A phenylalanine flanked by two prolines marks this site, forming a hydrophobic stretch of loop beside an exposed strand edge. The target is a Methyltransf_11 protein from Planctomycetia, or possibly one domain of it, and its partner is a 77-residue minibinder.

Target sequence: MVAQLLLNLGGEGEIPGVINQQGQWVLAPGWRCSRDGRTFQDLVNDGHVFIICMNTQLPFPDASVDVVYTNGVPIDRNSLLGPGVQSSEIKRILKSGGLWIADYGAVTWTKP

Starting binder: QVDFRLYMRIFRRVLRRNFGVDISDEDILRNFNDVRFVLPDSVIDELLEDDDDDDDDEDDEEYRRMLRRMRERNRRR

This is the structural model for those sequences.
């Protein structure tokens, strides 16, 4: 199996084998997973890896990520929690031929 | 500062060991912006069991203490 770098922006552990990116809002005591109401610590204890960083500047080099997932997250617009995911950052970090898979697989974009 | 160096070490090691990606410190520095990993116990345990000698310096004890503190936080819920 070829090792791949898989990134789920706004991820809650719904995709296996990925780094889940989240903003600092998941650290607030009242935050709950949107799918099932689990706490952030519950998600971590279930075995999911998280990277906490800004949606507007992802800590990955250009053309370094194989697959980016975005499932039900604001893209190129603000949310109540702050700036949404930036499509320019997604396009920057993806490898040529890499995949952006949106909305649980409903939309797939391949970087040229 | 110790915190910056420790975060860089965690970032590089997680990418290498859990995702098979080697990334240079220079690349990380260009994109680093208040980044923090939050890791499950299984990943922390793997990192603590690592006998890799390439970072055997004075920061290694502090790095291991930070990993153990992260694991204790996971236990408290």
């Amino acid at each position: 199996m070829v090792a791949q770098l898989l990134l789920n922006l706004g991820g809650e552990g719904e995709i296996p084998g990925v780094i889940n990116q989240q903003g600092q809002w998941v650290l607030a005591p009242g935050w709950r997973c949107s799918r099932d109401g689990r706490t952030f610590q519950d998600l971590v204890n279930d075995g999911h890896v998280f990277i906490i960083c800004m949606n507007t500047q992802l800590p990955f080099p250009d053309a370094s990520v194989d697959v980016v997932y975005t499932n039900g997250v604001p893209i190129d617009r603000n949310s109540l929690l702050g700036p949404g995911v930036q499509s320019s950052e997604i396009k920057r970090i993806l490898k040529s031929g890499g995949l952006w898979i949106a909305d649980y697989g409903a939309v797939t974009w391949t970087k040229p | 500062q110790v915190d910056f160096r420790l975060y860089m070490r965690i970032f590089r090691r997680v990418l290498r060991r859990n995702f098979g990606v080697d990334i240079s410190d220079e690349d990380i520095l260009r994109n680093f912006n208040d980044v923090r990993f939050v890791l499950p116990d299984s990943v922390i345990d793997e990192l603590l069991e690592d006998d890799d000698d390439d970072d055997d310096d004075e920061d290694d004890e502090e790095y291991r203490r930070m990993l153990r503190r992260m694991r204790e936080r996971n236990r408290r819920r």

The phenylalanine is the target's F60, between P59 and P61. The binder's first two helices lie against this loop, while its strand pairs with the target's F50 and I52. All structures here are computed, and each effect on binding is a judgment from a predicted interface, never a measurement. Every design adds mutations to the incumbent, the best binder so far.

## Design 1: N18L and R36I

Computationally, the binder carrying N18L and R36I compares favorably with the starting design. In the binder's first helix, N18 has no steady contact, whereas L18 grazes the target's V49. On the strand, I36 keeps the backbone hydrogen bond that R36 makes to the target's I52. Isoleucine suits strands and may steady this pairing, but the credit cannot be divided. Both mutations are carried forward.

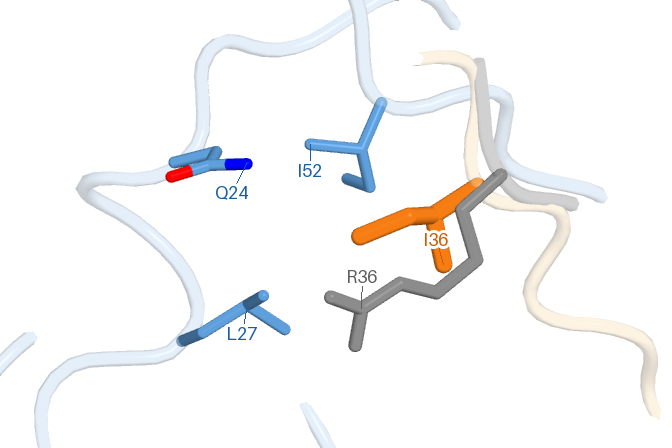
R36I beside the target's Q24, L27 and I52, with the old side chain gray, the new one orange and target residues blue. Here and below, any dashes link polar atoms that lie close in one sampled model; the text counts only contacts that most of the models share.

## Design 2: F37V

The F37V variant is predicted to bind much more strongly. On the binder's strand, F37 rests against the target's I51, while V37 only brushes F50 and I51. Elsewhere, the binder's F11, F32 and L39 gain contact with the target's I51, P59 and V49, respectively, although V35 leaves I51 and R77 loses a salt bridge to the target's D42. A smaller, strand-favoring residue may let its neighbors settle closer. F37V joins the incumbent.

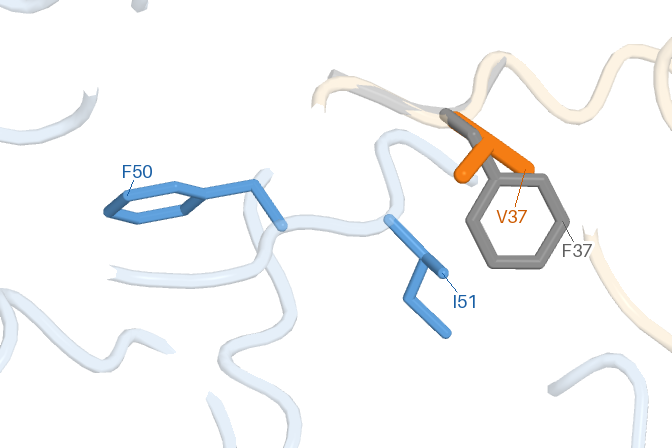
F37V with the target's F50 and I51.

## Design 3: F19H

F19H is expected to make the binder looser than the incumbent. At the end of the first helix, F19 lies against the target's L5, V18 and I19. Histidine keeps L5 and I19 and hydrogen-bonds to the backbone of Q4, but gives up V18. Here the polar bond apparently fails to repay the lost hydrophobic contact, and the incumbent stays.

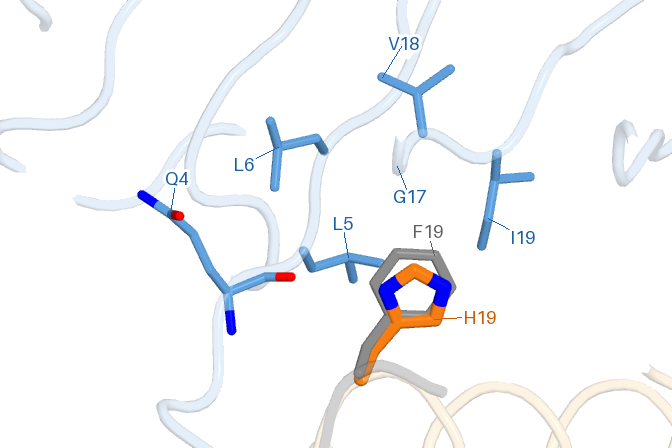
F19H among the target's Q4, L5, V18 and I19.

## Design 4: L15V and G20N

In the model, the variant with L15V and G20N engages the target far less strongly than the incumbent does. The binder's position 15 still meets the target's L5, and position 20 still skims A3, so the contacts do not explain the drop. Valine is shorter than leucine and less suited to a helix, and the following turn may prefer glycine. Neither mutation is kept.

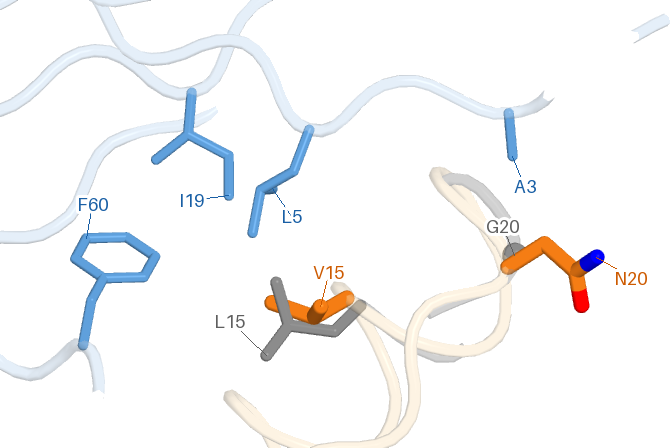
L15V and G20N near the target's A3, L5, I19 and F60.

## Design 5: I23Y and D27S

If the binder takes on I23Y and D27S, its engagement is predicted to be impaired. Its loop residue I23 and second-helix residue D27 both touch the target's P61, as do their replacements. Tyrosine also reaches L5 and S64, hydrogen-bonding to the S64 backbone. However, the binder's F19 loses the target's V18, and N33 loses its hydrogen bond to the target's Q57. The larger ring may displace its surroundings, though serine could also be responsible. The pair is dropped.

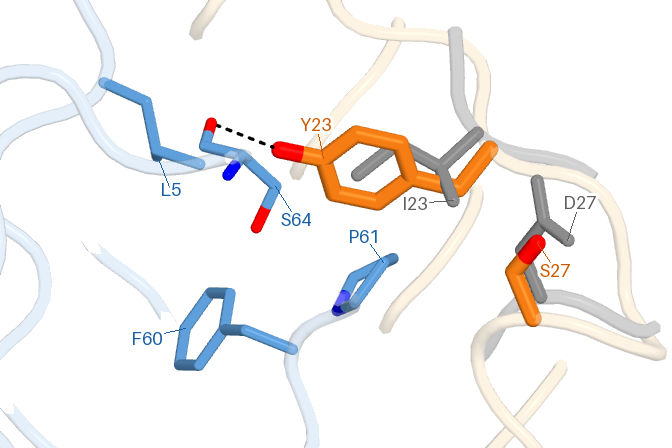
I23Y and D27S beside the target's L5, F60, P61 and S64.

## Design 6: L15V and V21T

By prediction, the binder carrying L15V and V21T compares very unfavorably with the incumbent. V15 again keeps the target's L5, but in the binder's loop, polar T21 only grazes the leucine that V21 leans against. The binder's F19 gains the target's Q4 and G17, while N31 leaves P59. Two large losses now share L15V, which casts suspicion on it without isolating it. The incumbent stands.

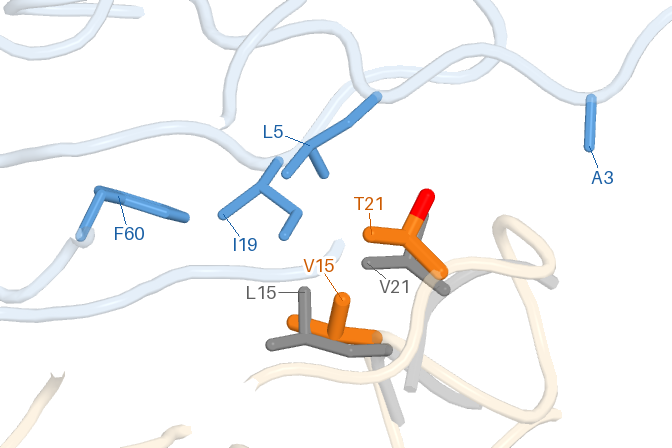
L15V and V21T near the target's A3, L5, I19 and F60.

## Design 7: F19M

The F19M variant is predicted to bind less strongly. Methionine retains phenylalanine's contacts with the target's L5, V18 and I19 and adds Q4, while the binder's distant N74 loses a hydrogen bond to the target's N45. A flexible chain may fit this patch less snugly than a flat ring, even while touching more residues. F19 remains.

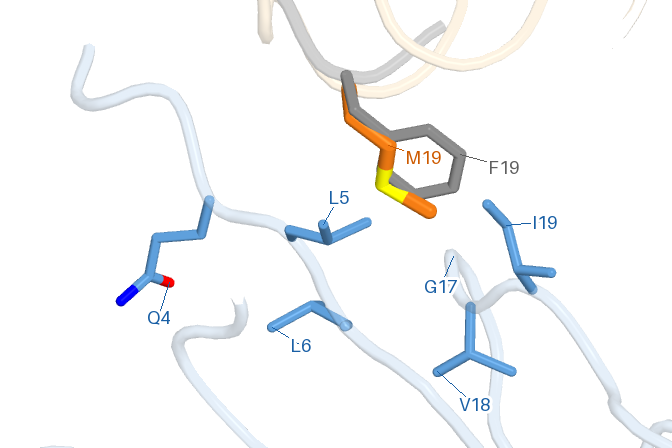
F19M among the target's Q4, L5, V18 and I19.

## Design 8: N33L and L39V

N33L and L39V are expected to make the binder neither tighter nor looser. Both sit in loops flanking its strand. L33 trades asparagine's hydrogen bond to the target's Q57 for contact with M54 and Q57, and V39 covers the target's V49 as leucine does. Both positions seem tolerant, unless their effects cancel. The incumbent is unchanged.

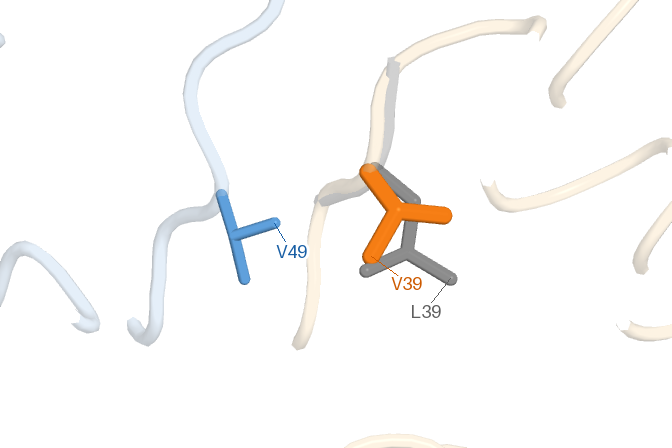
L39V against the target's V49.

## Design 9: F11L and D34V

The variant with F11L and D34V is predicted to engage the target far less strongly than the incumbent does. From the binder's first helix, F11 spans the target's I51, P59 and F60, whereas L11 reaches only P59. In the loop, V34 stays peripheral like D34, skimming the target's I52 and C53, and now M54. The binder's L15 gains F60, but N31 loses P59 and N33 its bond to Q57. Removing the bridging ring is the likelier cause, though it is not tested alone. Neither mutation is retained.

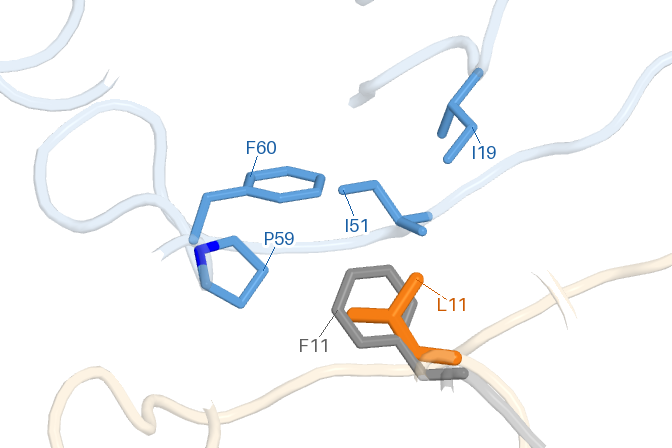
F11L facing the target's I19, I51, P59 and F60.

## Design 10: D27V

If the binder takes on D27V, its engagement is expected to weaken. Valine touches the target's P61 just as aspartate does, but the binder's N33 loses its hydrogen bond to Q57. Since design 8 tolerates that loss, it is an incomplete explanation. Aspartate may simply suit this part of the second helix better, and it stays.

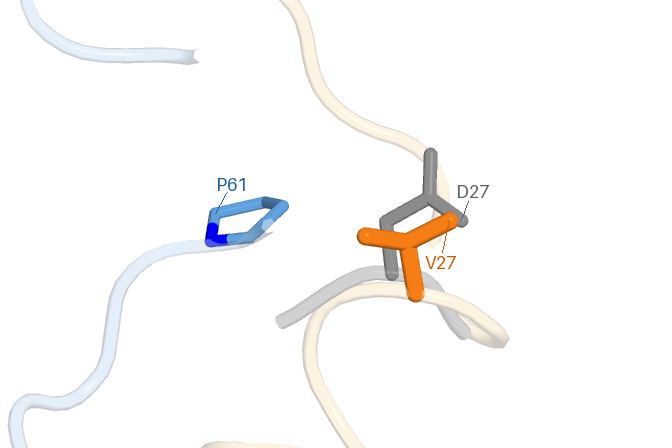
D27V beside the target's P61.

## Design 11: F19H and F32A

Computationally, the binder carrying F19H and F32A compares favorably with the incumbent. H19 again trades the target's V18 for a hydrogen bond to the Q4 backbone. In the loop after the second helix, F32 touches the target's P59, while the smaller A32 meets both P59 and Q57. The neighboring N31 leaves P59 to contact and hydrogen-bond with the target's R92.

Because F19H alone is unfavorable on the same incumbent, F32A makes the difference, perhaps by letting the loop sit closer. Whether alanine needs the histidine is untested. Both enter the incumbent.

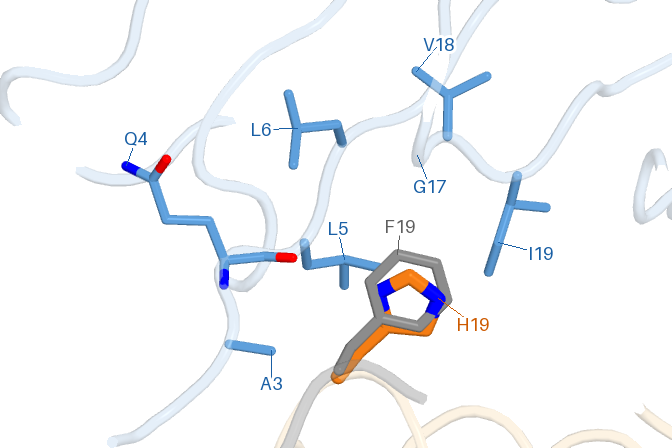
F19H among the target's A3, Q4, L5, V18 and I19.

## Design 12: A32I and N74E

The variant with A32I and N74E is predicted to bind far less strongly. I32 holds neither of alanine's contacts with the target's Q57 and P59. In the binder's last helix, E74 gives up asparagine's hydrogen bond to the target's Q41 and only brushes V44. The binder's N31 returns to P59 and loses its bonds to F60 and R92, while H19 loses its bond to Q4. This fits a preference for little bulk at position 32, although N74E may contribute. Both are discarded.

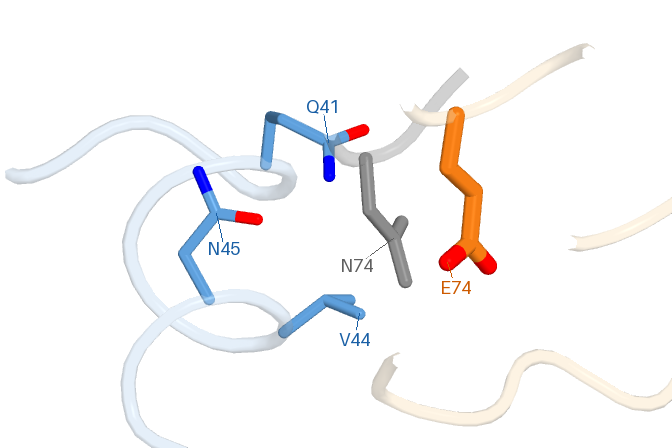
N74E near the target's Q41, V44 and N45.

## Design 13: V21E and N31R

V21E and N31R are expected to make the binder much looser than the incumbent. E21 abandons valine's contact with the target's L5 and just reaches K95. R31 lies against P59, forfeits asparagine's hydrogen bonds to the F60 backbone and R92, and brings a positive charge near that target arginine. The binder's A32 also loses Q57 and P59. Lost hydrophobic cover and charge repulsion are both plausible causes. The incumbent holds.

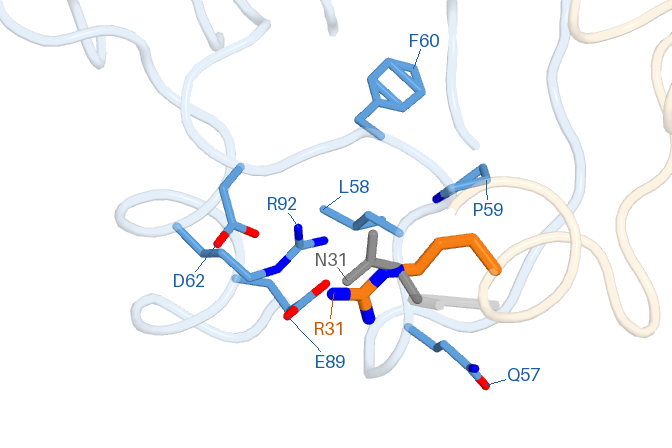
N31R near the target's P59, F60 and R92.

## Design 14: D51P

In the model, the D51P variant engages the target about as strongly as the incumbent does. Position 51 lies in an acidic loop of the binder, where neither aspartate nor proline makes steady contact with the target. Its charge and flexibility appear to matter little, and the mutation is not adopted.

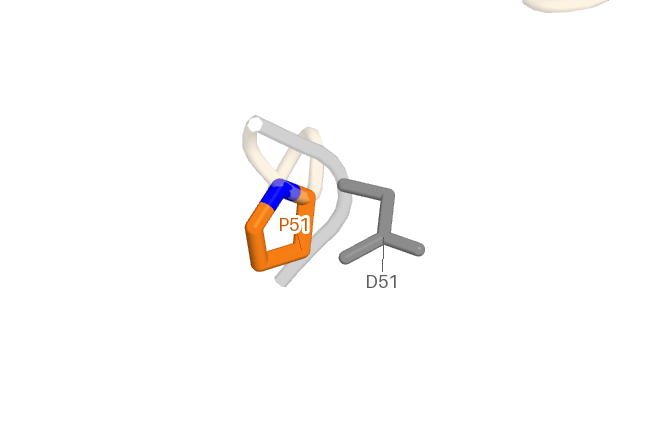
D51P, with no target residue close enough to be drawn.

## Design 15: D27F and P40Q

If the binder takes on D27F and P40Q, its engagement is predicted to be severely impaired. F27 extends aspartate's contact with the target's P61 to P59 and F60. Just beyond the binder's strand, P40 nestles against the target's G47, H48 and V49; Q40 keeps only H48, but hydrogen-bonds to the backbones of N45 and H48.

The binder's L18 and H19 gain bonds to the target's A3, yet H19 loses I19, V21 loses L5, and N31 loses its bond to F60. The new contacts seem to come at the cost of shifting the binder off established ones. Neither mutation is carried forward.

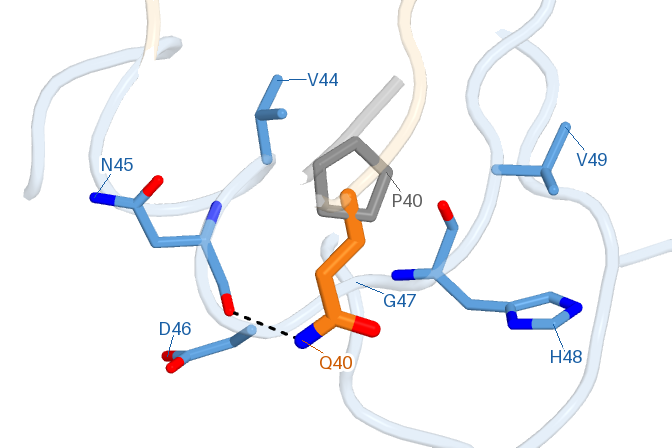
P40Q beside the target's N45, G47, H48 and V49.

## Design 16: N33P

By prediction, the binder carrying N33P compares unfavorably with the incumbent. In this binder loop, N33 makes a backbone hydrogen bond with the target's Q57, whereas P33 has no steady contact, and N31 also rests less closely against the target's R92. Leucine is tolerated here in design 8, so proline's rigid backbone and missing amide hydrogen are the likely problem. N33 stays.

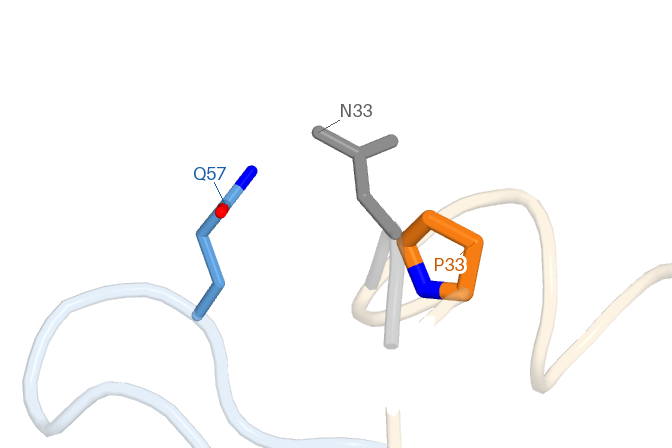
N33P next to the target's Q57.

## What the target asks of a binder

The best binder is design 11, which carries N18L, F19H, F32A, R36I and F37V. Its interface is predicted with confidence, and its computed binding is far better than that of the starting design.

Final binder: QVDFRLYMRIFRRVLRRLHGVDISDEDILRNANDVIVVLPDSVIDELLEDDDDDDDDEDDEEYRRMLRRMRERNRRR

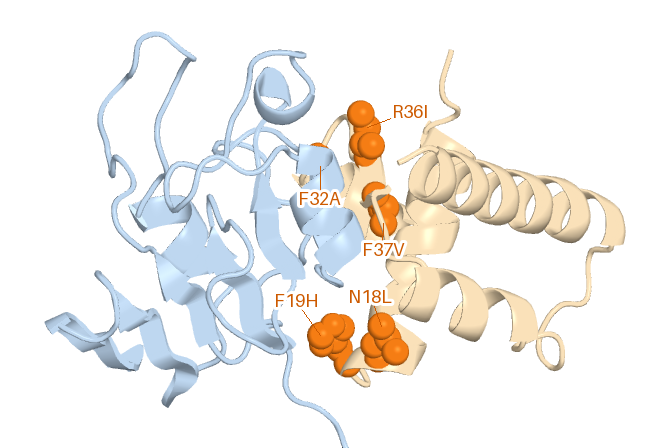
The final complex, with the target pale blue, the binder pale orange and side chains that differ from the start as orange spheres.

The predictions favor a hydrophobic center, with an aromatic ring at binder position 11 bridging the target's I51, P59 and F60. The binder's L15 and V21 cover the target's L5, while I23 and D27 meet P61. At position 19, phenylalanine does better than methionine or histidine as single changes, and histidine succeeds only alongside A32.

Along the target's strand edge, they favor backbone pairing from the binder's I36 and V38, a compact valine at 37, and proline at 40 against the target's G47 to V49. Near the target's F60 loop, they favor a small residue at 32 and asparagine at 31, hydrogen-bonded to the F60 backbone and R92.

The predictions discourage bulk at binder positions 32 and 37, proline at 33 and valine at 27. On the weaker evidence of paired mutations, they also discourage shrinking 11 or 15, making 21 polar, and placing a positive charge near the target's R92. Throughout, a close fit counts for more than a side chain that merely reaches more of the target.